A protein face built mostly of β-strands poses an awkward chemical problem. Greasy side chains lie beside hydroxyls, amides and charges, so a binder must cover the former without stranding the latter away from water. Our target is a periplasmic protein from Enterobacteriaceae, and our binder is an 82-residue minibinder.

Target sequence: MKKLMIAITLATVAAAPAHAINAKYREQLERSGCNEMNAGQGCDIHKTKAQNAAEAKKSQNFSKFAGTYSVFLRNGQRIGNKIIVVKPHEVRYNGHLAERPRVVNGVLLFSVQEAQFSITSTHGNELGTWFNDANDTGGTIGR

Starting binder: MEKLENFDLLAVVFAKNKKGKRVQVPFVIKDGDQEEFEEALEKREKIVKELEEKGYRILSKFIYIPHKNKLYLLVGDRLREV

Modelled complex:
């Protein structure tokens, strides 16, 4: 039986500031090497700086996802033929560099403006999803 | 819908806070069974609750399940063939 791979970065995102919470949170950021921008999004405030640095390097290797991908609406309509290109250290959408590409627990994540993209690496079943909250559109990603 | 055995699953909880910060919280099952599927539903709801407690609004929490050459979308607690 294959394991449930819930490998979710549930690291605490800072709540609205209160004085005591800010001081403790700042200490956790310093010890972990995280900052306010990446805490809970690729950097775990409960890990050491060395652990987070190692995970950050690992998260920037996209080799398992290399190739081209097309984008589809939920109804199966193709709207982007071979529009995503993944190389070992680079993701492009329609010829332009994608924003903040990273691998989190076996899922390649990246953004293009308001659209968010997620691609798994499963043998023979590369499956991805995308969602654009600017117009409430979304769908799937496939080869 | 067919009985779910040995399925793959991708779930991504997508949320945004009042400052416009977007987060994605993904999880995957490989070769899952019914028990793992039920655990995934519980995990997704835990992620949603934690994000809402941190001031995030949930934009999407869809689950996609490729199974036997078909693709299923989980909406709420019901599976629909896509």
């Amino acid at each position: 039986m294959k394991k449930l791979m819930i490998a979710i970065t549930l690291a605490t995102v800072a709540a609205a500031p209160a004085h005591a919470i800010n001081a403790k949170y700042r200490e956790q950021l310093e010890r972990s090497g995280c900052n306010e921008m990446n805490a809970g999004q690729g950097c775990d405030i409960h890990k050491t700086k060395a652990q987070n640095a190692a995970e950050a390097k690992k998260s920037q290797n996209f080799s398992k996802f290399a190739g081209t991908y097309s984008v589809f609406l939920r109804n199966g309509q193709r709207i982007g033929n071979k529009i995503i290109v993944v190389k070992p250290h680079e993701v492009r959408y329609n010829g332009h560099l994608a924003e903040r590409p990273r691998v989190v627990n076996g899922v390649l994540l990246f953004s293009v403006q308001e659209a968010q993209f997620s691609i798994t690496s499963t043998h023979g079943n590369e499956l991805g999803t995308w969602f654009n909250d600017a117009n409430d559109t979304g769908g799937t990603i496939g080869r | 819908m067919e009985k779910l055995e040995n399925f793959d699953l991708l779930a991504v909880v997508f949320a945004k806070n009042k400052k416009g910060k977007r987060v994605q919280v993904p999880f995957v099952i490989k070769d899952g069974d019914q028990e793992e599927f039920e655990e995934a539903l519980e995990k997704r709801e835990k992620i949603v609750k934690e994000l809402e407690e941190k001031g995030y609004r949930i934009l999407s929490k869809f689950i996609y399940i490729p199974h036997k050459n078909k693709l299923y979308l989980l909406v709420g607690d019901r599976l629909r063939e896509v």

Every structure and outcome here is a computational prediction, not a measurement. At the start, the binder lays its strands against the target's, around target residues L109, Q116, T120, T129 and F131. Each trial mutates the best binder so far, called the current lead.

## Trial 1: R22E/E50D

Q: R22, on the binder's second strand, packs against target E114, Q116 and D133, forming a salt bridge with D133. E50, in the binder's helix, has no steady contact. Following R22E/E50D, how does predicted binding compare with the starting design's?

A: It is worse, and the pair is dropped. No reliable pose emerges. A carboxylate facing two acidic residues is the likely culprit, though the mutations are not tested separately.

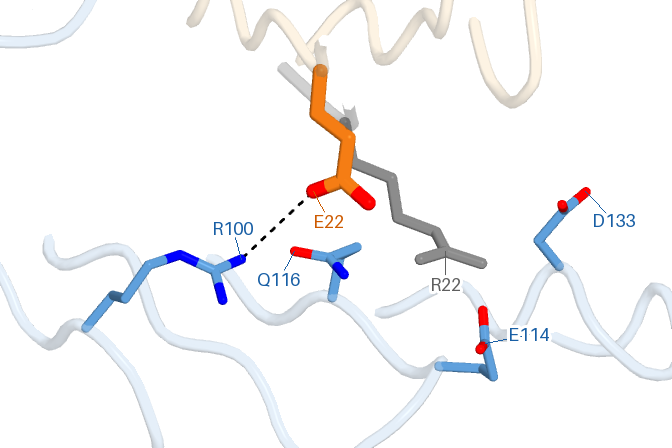
R22E near target R100, E114, Q116 and D133, with the old side chain gray, the new one orange and target residues blue. Throughout, dashed lines are the polar contacts of just the one model drawn; the text goes by what most predictions agree on, which may be fewer bonds.

## Trial 2: Y64L

Q: Y64, on the binder's fourth strand, rests against target T129. Would you expect Y64L to destabilise the complex?

A: No, the complex is predicted to be greatly stabilised, and this becomes the current lead. Leucine contacts target G128, T129 and T140, and the pose shifts. Binder F14 gains target T129 and W130, while binder Q24 trades its hydrogen bond to target Q116 for one to the F117 backbone. The smaller side chain probably lets the sheets settle together better.

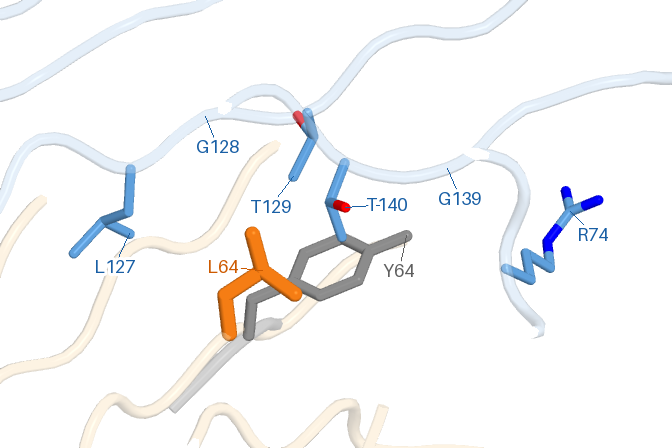
Y64L beside target L127, G128, T129 and T140.

## Trial 3: V12W

Q: V12, on the binder's first strand, only grazes target S118 and T129. Does the V12W variant hold on more tightly?

A: Seemingly not; its predicted grip loosens sharply, and valine stays. The variant has no dependable pose. A light contact need not mean spare room, and the indole probably cannot fit between the sheets.

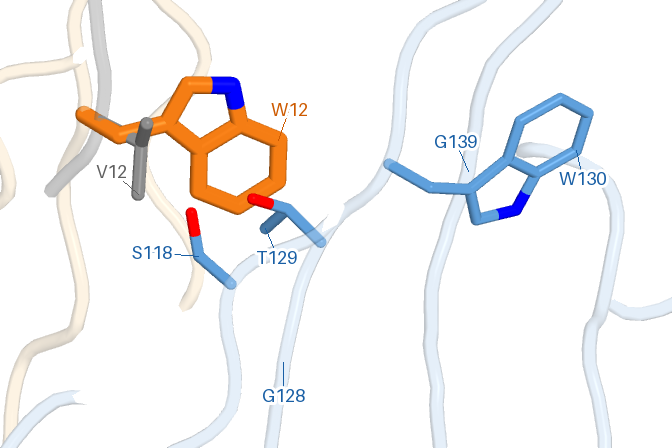
V12W, laid onto the current lead's pose, near target S118, G128, T129 and W130.

## Trial 4: P26I

Q: P26, on the binder's second strand, sits against target V107. Is P26I an upgrade?

A: No, it is a large predicted downgrade, so proline remains. The complex cannot be modelled with confidence. Isoleucine looks suited to a greasy neighbour, but proline's compact ring and restricted backbone may be what shape this strand to fit.

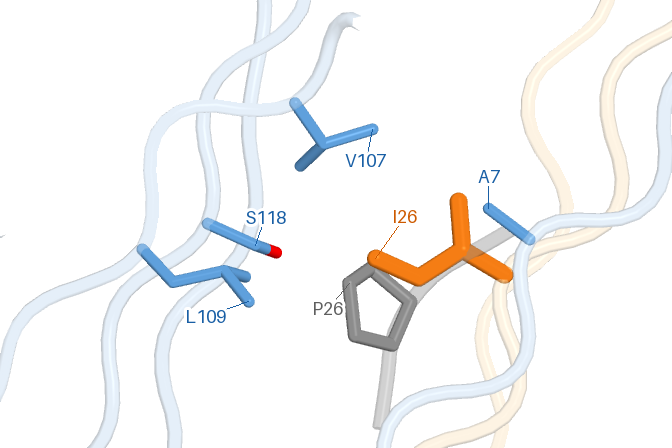
P26I near target V107, L109 and S118.

## Trial 5: L64D

Q: Binder L64 covers target G128, T129 and T140. Does L64D make the binder bind better?

A: No, predicted binding is far worse, and leucine stays. Aspartate only brushes those residues and target L127, and binder F62 loses target G139. The mutation probably sacrifices nonpolar packing while placing a charge where it has no partner.

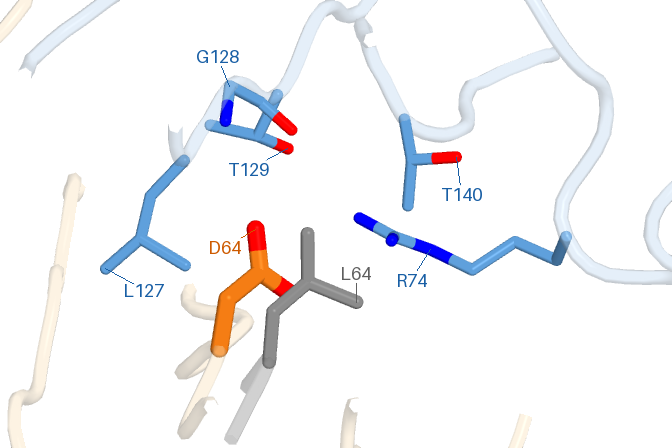
L64D beside target L127, G128, T129 and T140.

## Trial 6: L59V

Q: L59, on the binder's third strand, leans on target F131 and D133. Does L59V make the binder stickier?

A: No, it is predicted to be about equally sticky, so the current lead stands. Valine reaches the same partners, although binder F14 loses target T129. Leucine's extra length appears to add little.

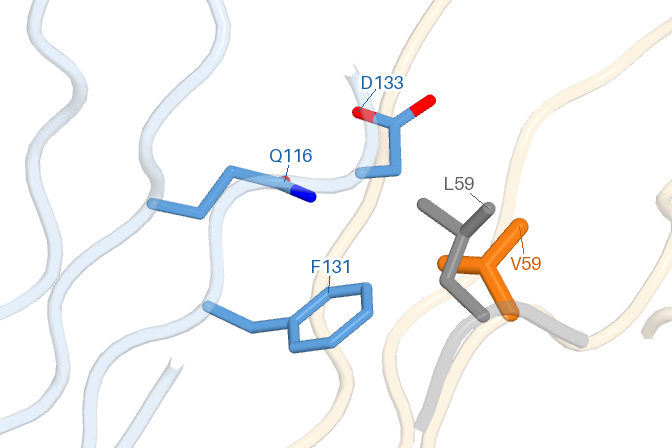
L59V near target Q116, F131 and D133.

## Trial 7: R22V

Q: Binder R22 lies along target E114 and Q116 and pairs with D133. Following R22V, how does predicted binding compare with the current lead's?

A: It is far worse, and arginine is kept. Valine touches target Q116 and D133, but the salt bridge and the E114 contact vanish. A new hydrogen bond from binder S60 to target R74 does not compensate. Together with trial 1, this suggests that the acidic patch wants a long, positive side chain.

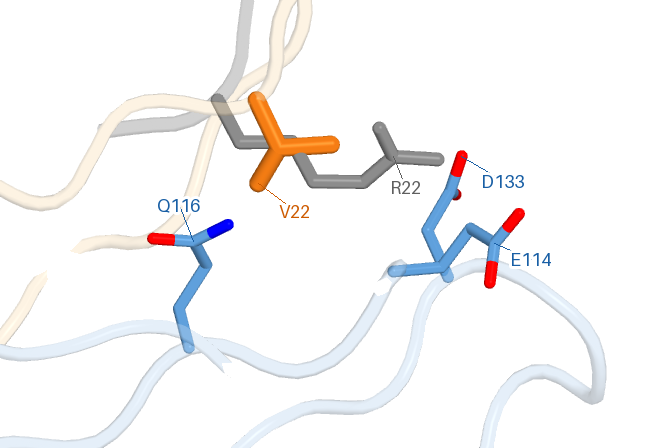
R22V facing target E114, Q116 and D133.

## Trial 8: A15Q

Q: A15, on the binder's first strand, has just a glancing contact with target Q116. Would you expect A15Q to destabilise the complex?

A: Yes, the predicted destabilisation is large, and alanine stays. No trustworthy pose results, and the contacts do not explain why. Glutamine might crowd the binder's own fold.

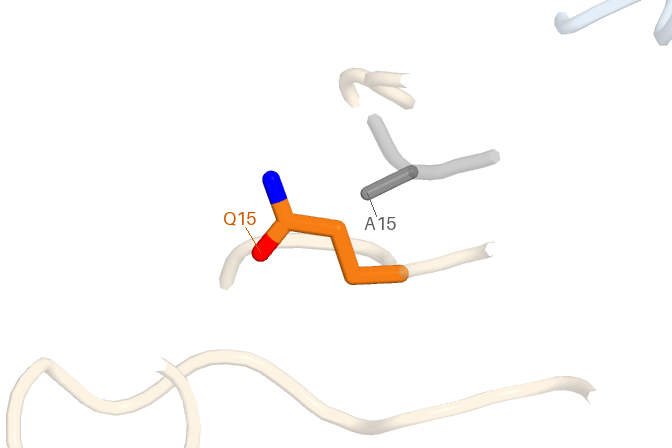
A15Q, with no target residue close enough to draw.

## Trial 9: V28G

Q: V28, on the binder's second strand, packs against target T120. Does the V28G variant hold on more tightly?

A: Seemingly not; its modelled grip is much looser, and it is set aside. Glycine makes no lasting contact, binder D8 loses its hydrogen bond to target T122, and binder F62 loses target G139. Removing the side chain probably leaves a gap and slackens the strand.

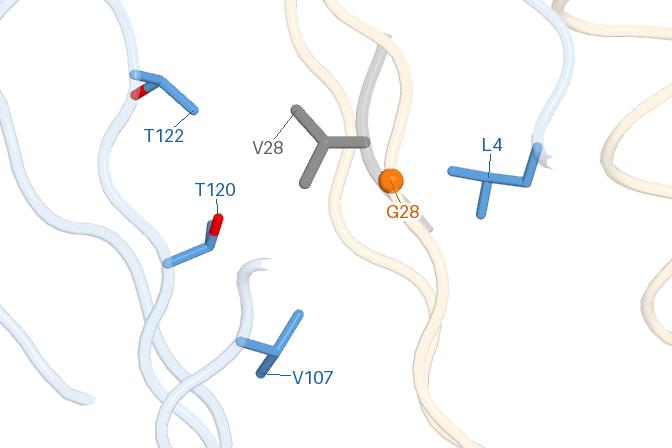
V28G near target V107, T120 and T122.

## Trial 10: V28S

Q: Consider the same binder valine, resting on target T120. Is V28S an upgrade?

A: No, it is a large predicted downgrade, and valine remains. Serine merely skims target N105, V107 and T120. Both replacements suggest that this spot needs valine's branched, nonpolar bulk, which also favors a strand conformation.

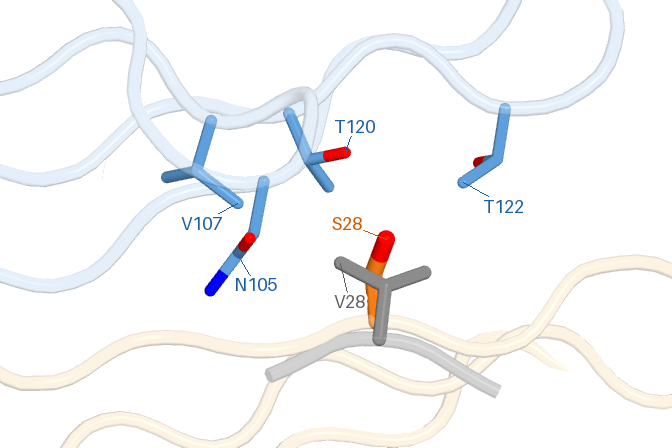
V28S near target N105, V107, T120 and T122.

## Trial 11: V82M

Q: V82, the binder's last residue, lies in a loop and lightly touches target R74. Does V82M make the binder bind better?

A: No, predicted binding stays about the same, and the mutation is not adopted. Methionine packs against target R74 and T140, but binder F62 loses target R74 and G138, and binder F14 loses target T129. The gains and losses may cancel.

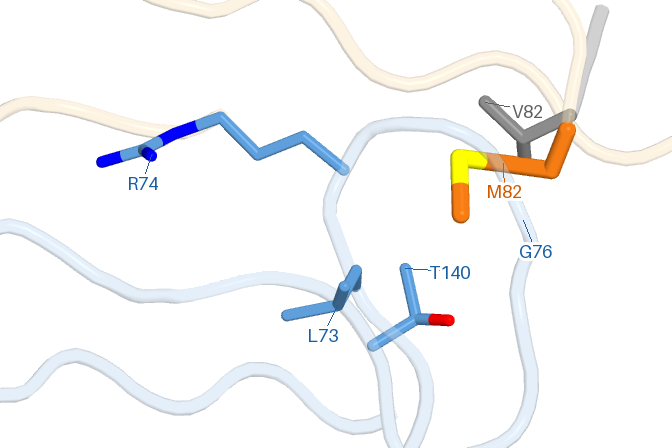
V82M near target L73, R74, G76 and T140.

## Trial 12: V25E/R80V

Q: Neither V25, on the binder's second strand, nor R80, on its sixth, steadily contacts the target. Does V25E/R80V make the binder stickier?

A: Yes, it is predicted to be stickier, and both mutations enter the current lead. Neither new residue makes steady contact either, though binder S60 gains a hydrogen bond to target R74. The effect may be indirect, through the fold or the more negative overall charge, and neither mutation can be credited alone.

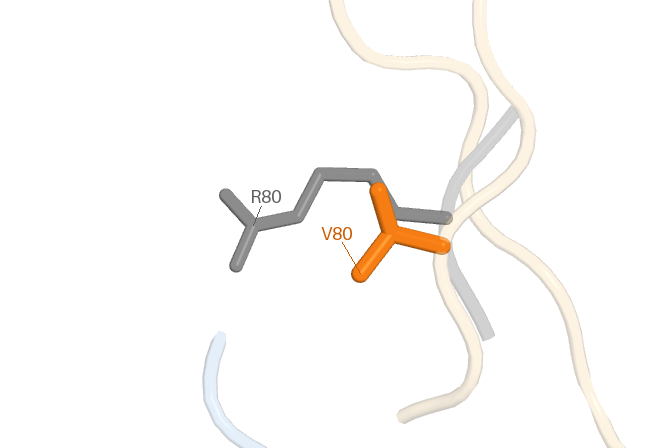
R80V, with no target residue near enough to show.

## Trial 13: L59S

Q: Binder L59 still contacts target F131 and D133. Following L59S, how does predicted binding compare with the current lead's?

A: It is comparable, and leucine is retained. Serine keeps target F131 and gives up D133. Since valine is also tolerated, this position seems to demand neither a large side chain nor a greasy one.

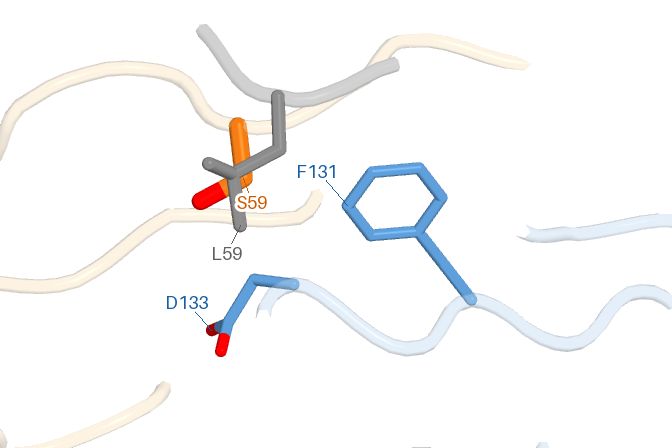
L59S beside target F131 and D133.

## Trial 14: A15G/L59A

Q: Binder A15 grazes target Q116, while binder L59 meets target F131 and D133. Would you expect A15G/L59A to destabilise the complex?

A: Yes, it is predicted to be less stable, and both mutations are dropped. Glycine has no steady contact, and alanine keeps only F131. Binder F14, S60 and F62 lose contacts with target W130, R74 and G139, respectively. Given the tolerance at position 59, a strand loosened by glycine is the likelier cause, but that is not isolated.

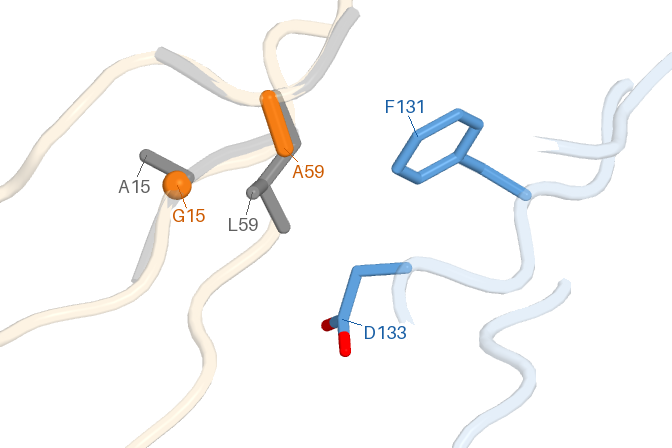
L59A of the A15G/L59A pair, with target F131 and D133.

## Trial 15: L64H

Q: Binder L64 sits on target G128, T129 and T140. Does the L64H variant hold on more tightly?

A: Seemingly not; its predicted grip weakens greatly, so leucine stays. Histidine packs against target L127, T129 and T140 and hydrogen-bonds to the G128 backbone. However, binder F14, S60 and F62 lose contacts with target W130, R74 and T129, respectively. With tyrosine and aspartate also faring worse, this site appears to prefer moderate, aliphatic bulk to a ring or polar group.

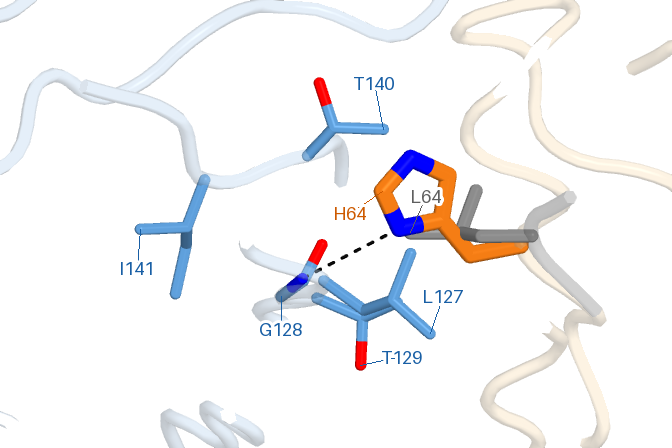
L64H beside target L127, G128, T129 and T140.

## Trial 16: F14R

Q: F14, on the binder's first strand, packs against target Q116, T129, W130 and F131. Is F14R an upgrade?

A: Yes, it is a predicted upgrade and becomes the current lead. Arginine loses F131 but keeps the other partners, adding hydrogen bonds to target S118 and T129, including the T129 backbone. Binder L64 gains target L127, while a few contacts elsewhere lapse. Arginine's long stem probably preserves packing while its tip satisfies polar groups that phenylalanine can only cover.

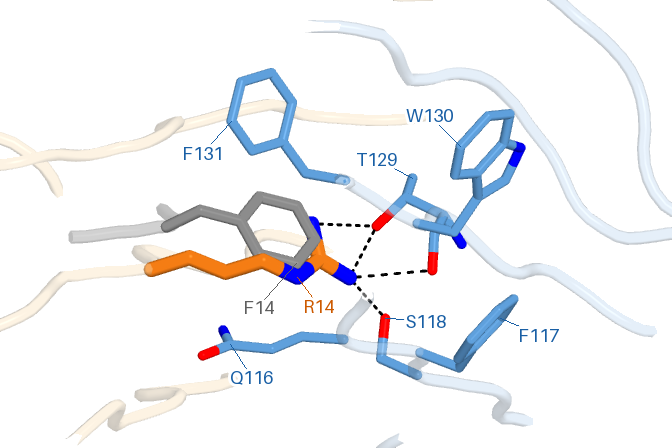
F14R among target Q116, S118, T129, W130 and F131.

## Trial 17: R14K/V82E

Q: Binder R14 packs against target Q116, T129 and W130 and hydrogen-bonds to S118 and T129. Binder V82 now rests on target R74. Does R14K/V82E make the binder bind better?

A: No, it is predicted to bind worse, and neither mutation is kept. Lysine retains most of these interactions and adds target F131, but loses the bond to the T129 backbone. Glutamate exchanges packing on R74 for a hydrogen bond to target T140. Arginine's broader tip may matter, though either mutation could be responsible.

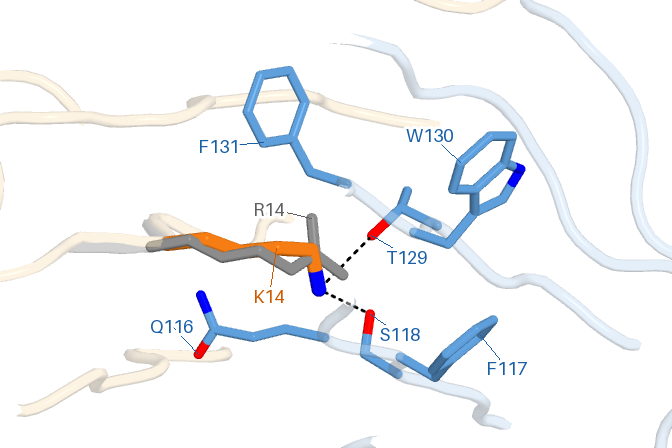
R14K among target Q116, S118, T129, W130 and F131.

## Trial 18: Q24L

Q: Q24, on the binder's second strand, lies against target L109 and Q116 and hydrogen-bonds to the F117 backbone. Does Q24L make the binder stickier?

A: No, it is predicted to be far less sticky, and glutamine stays. No convincing pose is found. Leucine could suit L109, but it lacks the amide that probably anchors this strand to the target's backbone.

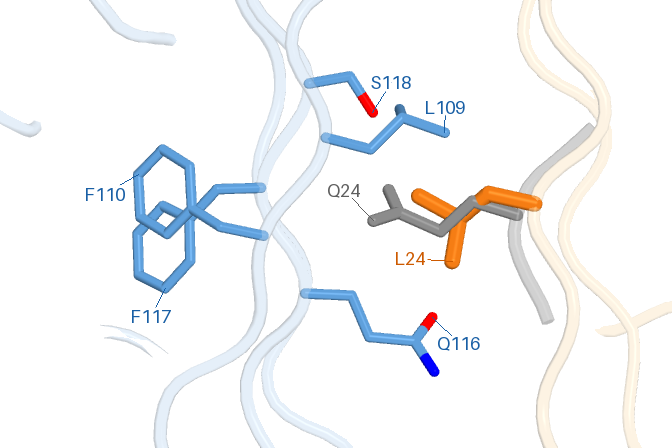
Q24L near target L109, Q116, F117 and S118.

## What this target wants

The best design overall comes from trial 16 and carries F14R/V25E/R80V/Y64L. Its modelled interface is confident, and its predicted binding is far better than the starting design's.

Final binder: MEKLENFDLLAVVRAKNKKGKRVQEPFVIKDGDQEEFEEALEKREKIVKELEEKGYRILSKFILIPHKNKLYLLVGDRLVEV

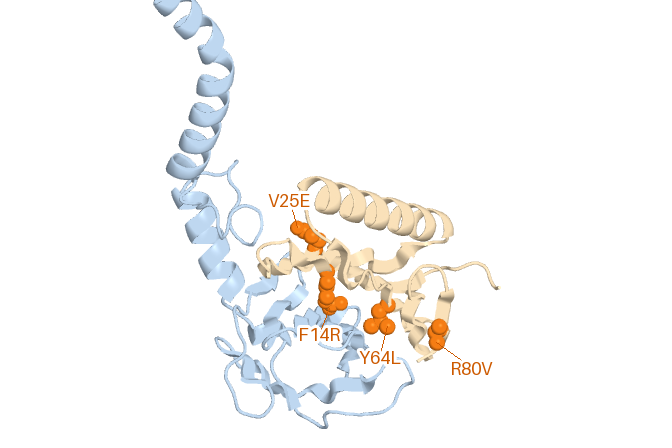
The final complex, with the target pale blue, the binder pale orange and side chains that differ from the start as orange spheres.

The predictions favor polar anchors with specific partners: binder R14 at target S118 and T129, binder Q24 at the target's F117 backbone, and binder R22 at target D133. Binder K16 also pairs with D133, and binder F62 packs against target R74, T129, F131 and G138, though neither position is tested.

Around these anchors, the predictions favor compact nonpolar side chains: binder L64 over target L127 to T129 and T140, binder P26 against target V104, V107 and L109, and binder V28 on target T120. Binder position 59 tolerates valine or serine, and position 82 accepts methionine.

They disfavor tryptophan at binder position 12, glutamine at 15, removing the positive charge at 22 or the amide at 24, isoleucine at 26, shrinking 28, and rings or a negative charge at 64. On this target, a new contact seems worthwhile only when the surrounding fit survives.